The target was a DUF961 family protein from Staphylococcus.

Target sequence: MDLVVDFEKTFGEINFLGKEEKEVTKPTSDGGYTKTGEKFYKYTLASEVTGKDIVVKCDKEHEFKRFEPVKLVNGTVKPYVQNSGNFSMVNFSINAEDITSAGASSVDSVPNSKSQSK

Starting antibody Fv, numbered sequentially along each chain: VH: QVHLVQSGSELKKPGASVKVSCKASGYNFARGDIKWVRQAPGQGLEWMGWIMVVFGLPAYAQGFTGRFVFSLDTSVDTAFLEISSLKTEDTGIYYCATMRLRSRRRRRRPQELTEVWGRGTLVTVSS VL: QSVLTQPPSASGTPGQSVNISCSGSSSNSGLNSFYWYQQLPGTAPKLLIYRNDERPSGVPDRFSGSKSDTSASLAISGLRSEDEADYYCATQDIELNIQLFGGGTKLTVL

All structures and outcomes here were computed, and none was checked by experiment.

## Candidate 1: Light-chain loops

We begin with three light-chain replacements: L to P at position 31, L to F at 96 and N to S at 97. L31, in CDR-L1, had grazed target G18, K19 and T44. In CDR-L3, L96 had brushed target Q82 and N91, and N97 target K52 and N91.

This candidate was a poorer predicted binder than the starting design, which remained our template, the best design so far. It could not be placed reliably on the target. Proline may have distorted its loop, but the replacements were not tested separately.

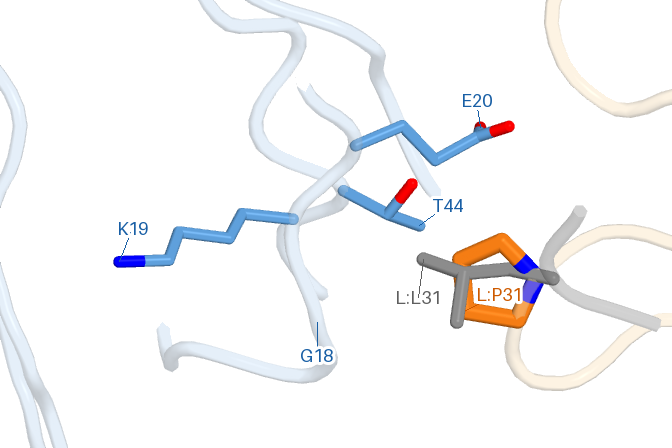
Light-chain L to P at position 31, with the old side chain gray, the new one orange, and target G18, K19, E20 and T44 blue. In every panel, a dashed line is a polar contact in that particular model; some don't hold up in repeat predictions, and the text doesn't count them.

## Candidate 2: Aspartate in CDR-H3

Next came heavy-chain P to D at position 110, with light-chain S to T at 29 and L to F at 96. The proline had rested against target F67, while the serine had skimmed target E20 and the leucine target Q82 and N91.

Predicted binding was greatly reduced, and the template stayed. No dependable complex emerged, though a charged aspartate was plausibly a poor partner for the aromatic F67.

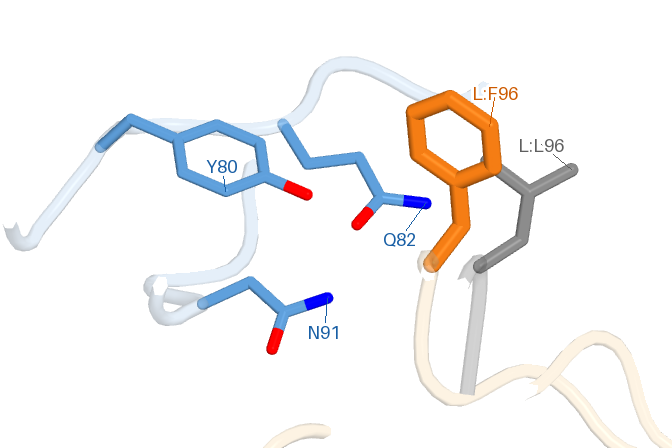
Light-chain L to F at position 96, beside target Y80, Q82 and N91.

## Candidate 3: Three rings

Here heavy-chain P to F at position 110 joined light-chain G to Y at 30 and I to H at 94. P110 had contacted target F67, G30 had just reached target E20, and I94 had nestled against target D53, I54 and V55.

The modelled interface deteriorated sharply, and the candidate was dropped. Its placement was uncertain, so we can only suspect that a polar ring fitted badly where isoleucine had met the target's strand.

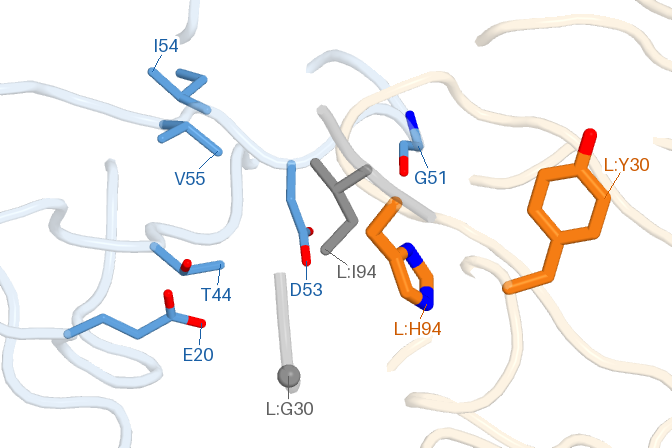
Light-chain I to H at position 94 and G to Y at 30, with target E20, D53, I54 and V55.

## Candidate 4: Charge reversal in CDR-H1

The only replacement was heavy-chain R to D at position 31, where arginine had leaned on target V49.

Predicted affinity decreased steeply, so arginine stayed. No trustworthy pose was found. Aspartate probably lacked the reach to cover V49, and the neighbouring target E48 may have repelled it.

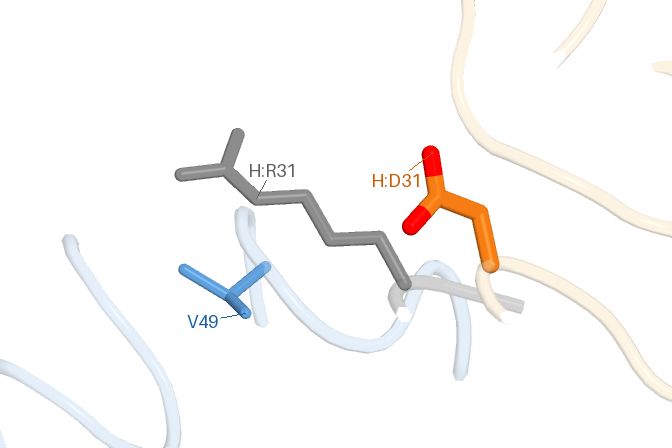
Heavy-chain R to D at position 31, next to target V49.

## Candidate 5: Three hydrophobic positions

This candidate combined heavy-chain M to R at position 99 with light-chain L to N at 31 and I to V at 94. M99, in CDR-H3, had lightly touched target T50 and G51, as L31 had target G18, K19 and T44. I94 had lain along target D53 to V55.

The combination was inferior by the score and was not kept. With no reliable complex to inspect, the cause stayed open, although the arginine may have brought positive charge too near target K52.

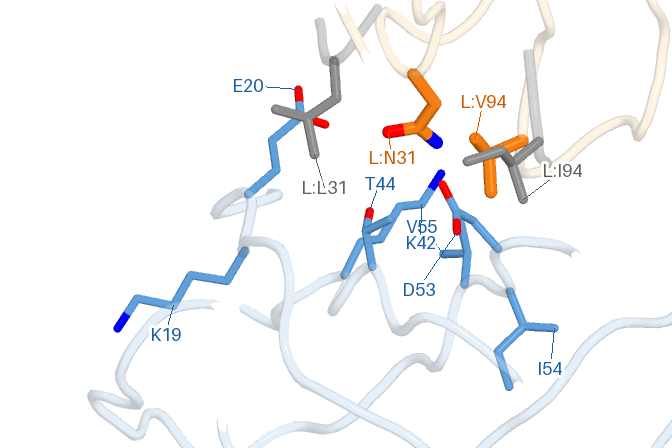
Light-chain I to V at position 94 and L to N at 31, with target K19, T44, D53, I54 and V55.

## Candidate 6: Charges in the third loops

Heavy-chain R to Q at position 108 came with light-chain E to R at 95 and L to H at 96. R108 had grazed target F67, and L96 target Q82 and N91. E95 had formed salt bridges with target K42 and K57, contacted V55 and made a backbone hydrogen bond to N91.

This was a far poorer predicted binder, and the template held. Its binding mode was unresolved, but an arginine facing two lysines likely turned attraction into repulsion.

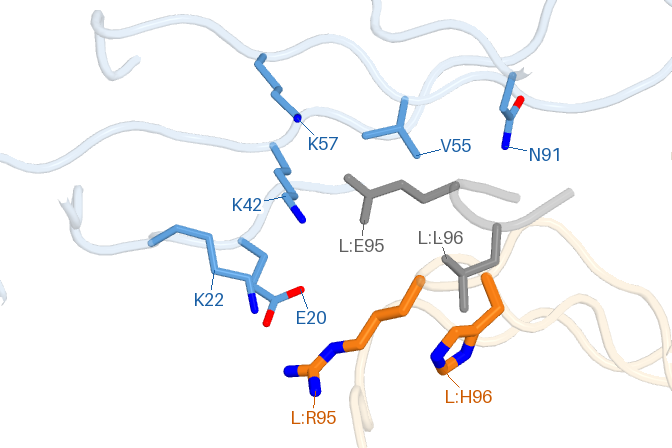
Light-chain E to R at position 95 and L to H at 96, overlaid on the template's pose, with target K42, V55, K57 and N91.

## Candidate 7: Serine in CDR-H1

Now consider heavy-chain D to S at position 33. The aspartate had formed a salt bridge with target K52.

Predicted binding was improved, and this became the template. Serine hydrogen-bonded to the backbone of target T50, and other heavy-chain contacts shifted. R31 gained a salt bridge with target E48, G32 a backbone-to-backbone hydrogen bond with target V49, and W50 a contact with target K52. Meanwhile F55 left target F92, and R109 left target F67. A small neutral residue apparently let CDR-H1 settle against the target's loop, outweighing the lost salt bridge.

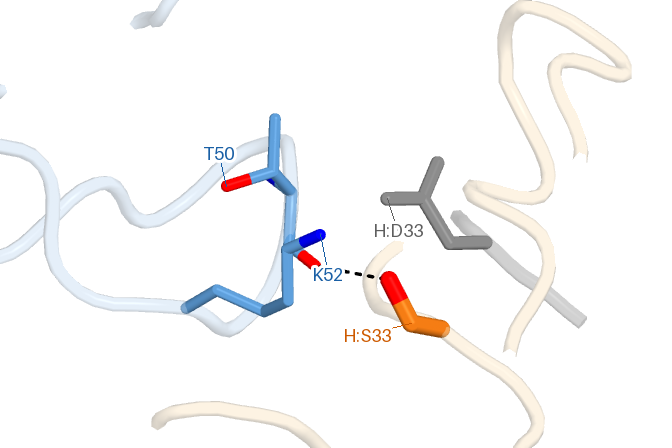
Heavy-chain D to S at position 33, with target T50 and K52.

## Candidate 8: Asparagine in CDR-H3

Heavy-chain R to N at position 108 replaced a residue that had no consistent target contact in this template.

Predicted binding was essentially unchanged, and arginine was retained. Asparagine only brushed target D108, suggesting that this position contributed little.

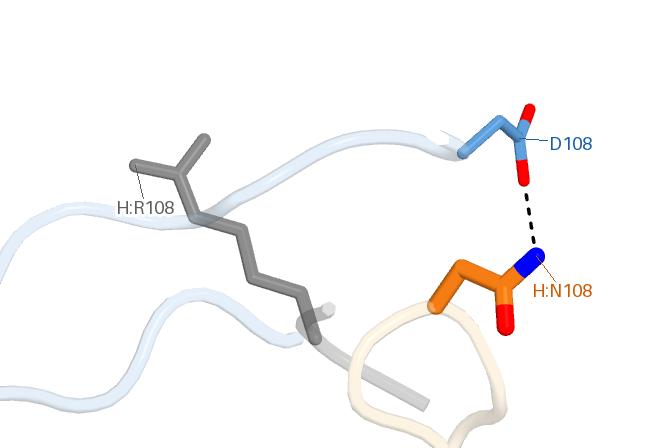
Heavy-chain R to N at position 108, with the template overlaid on the new pose, near target D108.

## Candidate 9: Along CDR-H2

Three heavy-chain replacements followed: W to Y at position 50, V to S at 54 and L to M at 57. The old residues had sat against target K52, V49 and F92, respectively.

The modelled interface deteriorated badly, and none was adopted. The antibody had no convincing placement. Shrinking the tryptophan and making position 54 polar may have removed useful hydrophobic surface.

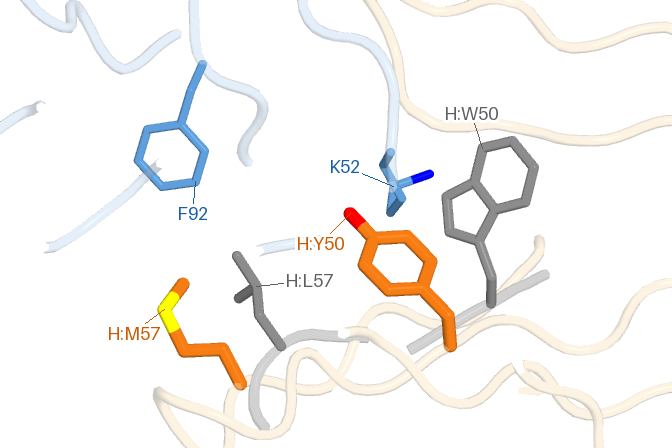
Heavy-chain W to Y at position 50 and L to M at 57, with target K52 and F92.

## Candidate 10: Valine in CDR-H1

Heavy-chain S to V at position 33 removed the hydroxyl that had bonded to the backbone of target T50.

Predicted affinity stayed about level, and the template kept serine. Valine made only glancing contact with target T50, G51 and K52. Heavy-chain F55 gained contact with target T50, while heavy-chain M99 lost its hold on target K52. Since valine served about equally well, the earlier gain probably owed more to removing aspartate than to serine's hydrogen bond.

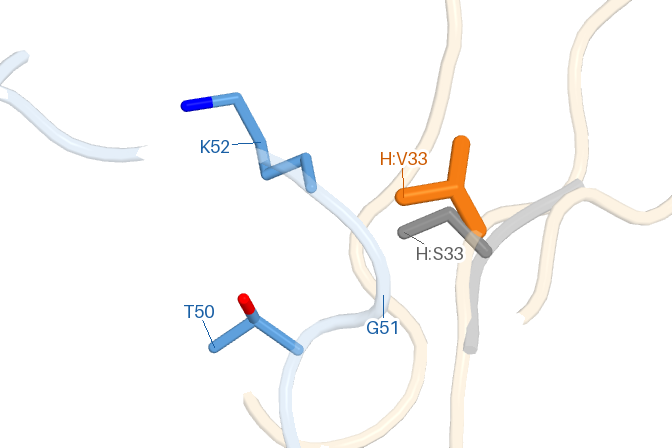
Heavy-chain S to V at position 33, with target T50, G51 and K52.

## Candidate 11: Side-chain sizes

Heavy-chain N to T at position 28 and P to Y at 110 accompanied light-chain I to A at 94. N28 had lacked a lasting contact, P110 had met target F67, and I94 had covered target D53, I54 and V55.

Superior by the score, this candidate became the template. T28 remained unengaged, Y110 lay against target F67, and A94 kept target D53 and I54 but lost V55. Heavy-chain S33 also gained contact with target K52. Aromatic pairing at 110 or less crowding at 94 could explain the gain, but neither was isolated. Candidate 3 had also carried a ring at 110, so the accompanying replacements may have mattered.

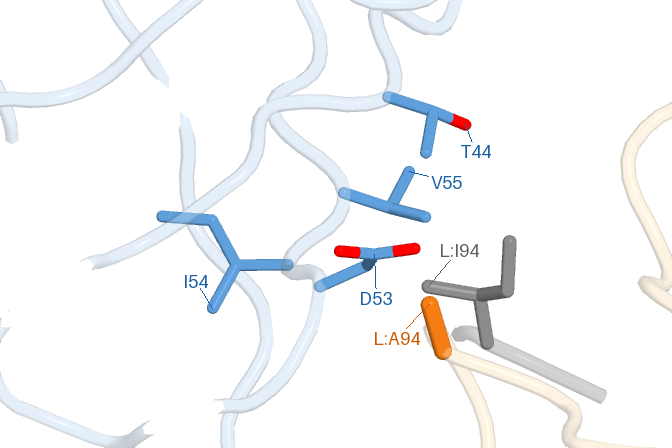
Light-chain I to A at position 94, with target T44, D53, I54 and V55.

## Candidate 12: CDR-H3 and CDR-L1

Heavy-chain Q to K at position 111 was combined with light-chain G to Y at 30 and L to T at 31. Q111 had hydrogen-bonded to target N15. G30 had skimmed target E20, against which L31 had rested.

Predicted affinity increased, and all three entered the template. K111 formed salt bridges with target E13 and E48 and lay against N15 and F67. Y30 contacted target E20 and made a backbone hydrogen bond to it, while T31 met target V55. Heavy-chain R109 reached target P69, although light-chain R51 came near the similarly charged target R66. Both the new charge pairing and the CDR-L1 contacts may have helped. Tyrosine at 30, also present in candidate 3, was evidently acceptable here.

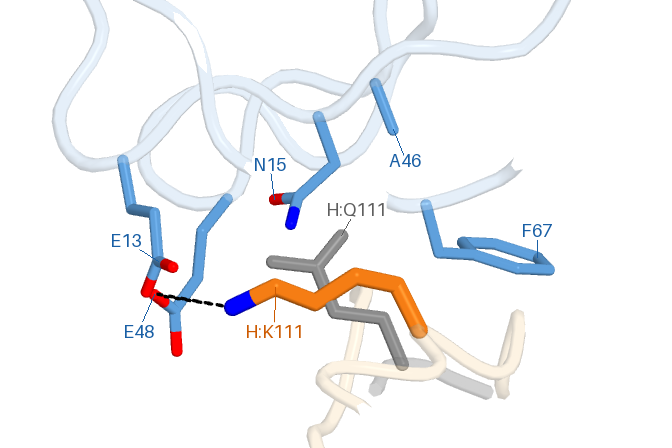
Heavy-chain Q to K at position 111, with target E13, N15, E48 and F67.

## Candidate 13: The second loops

Heavy-chain V to M at position 54 and L to V at 57 joined light-chain R to N at 51. V54 had contacted target V49, and L57 target F92. R51 had lain on target L17 and formed a salt bridge with target D53, while sitting near target R66.

Predicted binding was much reduced, leaving the template in place. No credible pose resulted. Any relief from repulsion was perhaps outweighed by losing the salt bridge or disturbing the fit of CDR-H2.

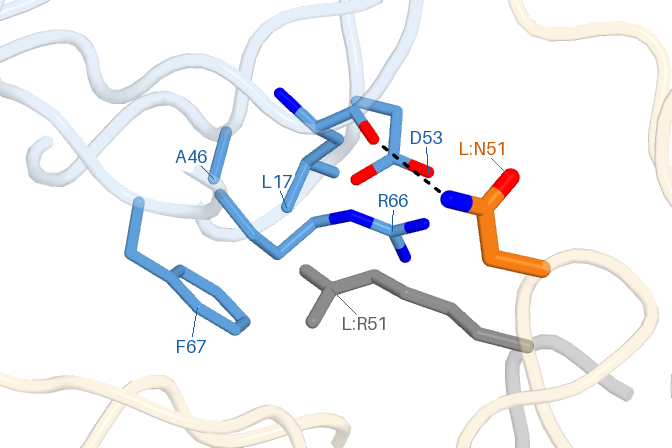
Light-chain R to N at position 51, with target L17, D53 and R66.

## Candidate 14: CDR-H3 and CDR-L3

Heavy-chain R to L at position 100 came with light-chain Q to D at 92 and Q to Y at 99. R100 had grazed target G51, and neither glutamine had steadily engaged the target.

The result was a poorer predicted binder and was set aside. L100 and Y99 made no lasting contacts, while D92 sat near target D53. Heavy-chain M52 gained contact with target K52, but heavy-chain L101 lost target G51. Repulsion between the aspartates was a plausible contributor.

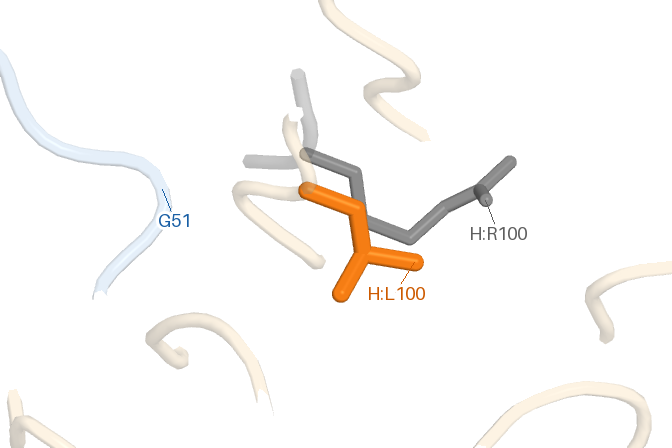
Heavy-chain R to L at position 100, near target G51.

## What the predictions favored

The best design was candidate 12, a far better predicted binder than the start, with a moderately confident modelled interface. It carried heavy-chain T28, S33, Y110 and K111, and light-chain Y30, T31 and A94.

Final sequence: VH: QVHLVQSGSELKKPGASVKVSCKASGYTFARGSIKWVRQAPGQGLEWMGWIMVVFGLPAYAQGFTGRFVFSLDTSVDTAFLEISSLKTEDTGIYYCATMRLRSRRRRRRYKELTEVWGRGTLVTVSS VL: QSVLTQPPSASGTPGQSVNISCSGSSSNSYTNSFYWYQQLPGTAPKLLIYRNDERPSGVPDRFSGSKSDTSASLAISGLRSEDEADYYCATQDAELNIQLFGGGTKLTVL

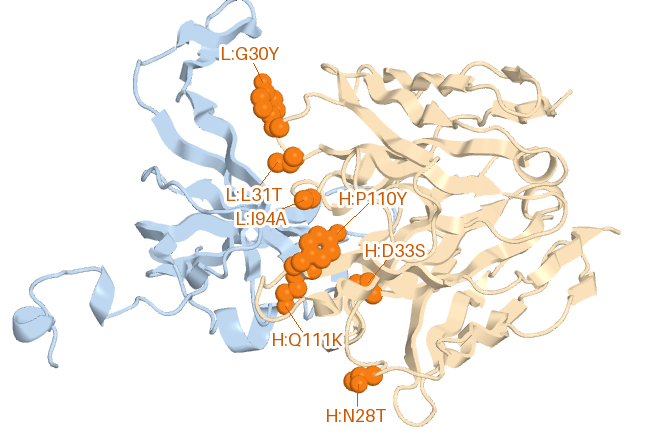
The final complex, with the target pale blue, the binder pale orange, and side chains that differ from the start as orange spheres.

The predictions favored a close fit around target E48 to K52, supplied by heavy-chain R31, G32, W50 and L101, with a small neutral residue at 33. Heavy-chain V54, L57 and Y110 offered hydrophobic or aromatic surfaces to target V49, F92 and F67. Compact light-chain T31 and A94 lay along target D53 to V55, and light-chain Y30 covered target E20.

They also favored complementary charges: heavy-chain K111 for target E13 and E48, light-chain R51 for target D53, and light-chain E95 for target K42 and K57.

The clearest thing to avoid was aspartate at heavy-chain 31 or 33. Less certainly, because those replacements came in groups, the predictions argued against reshaping the hydrophobic contacts of CDR-H2, giving up the light-chain salt bridges, or placing an acid beside target D53 or F67.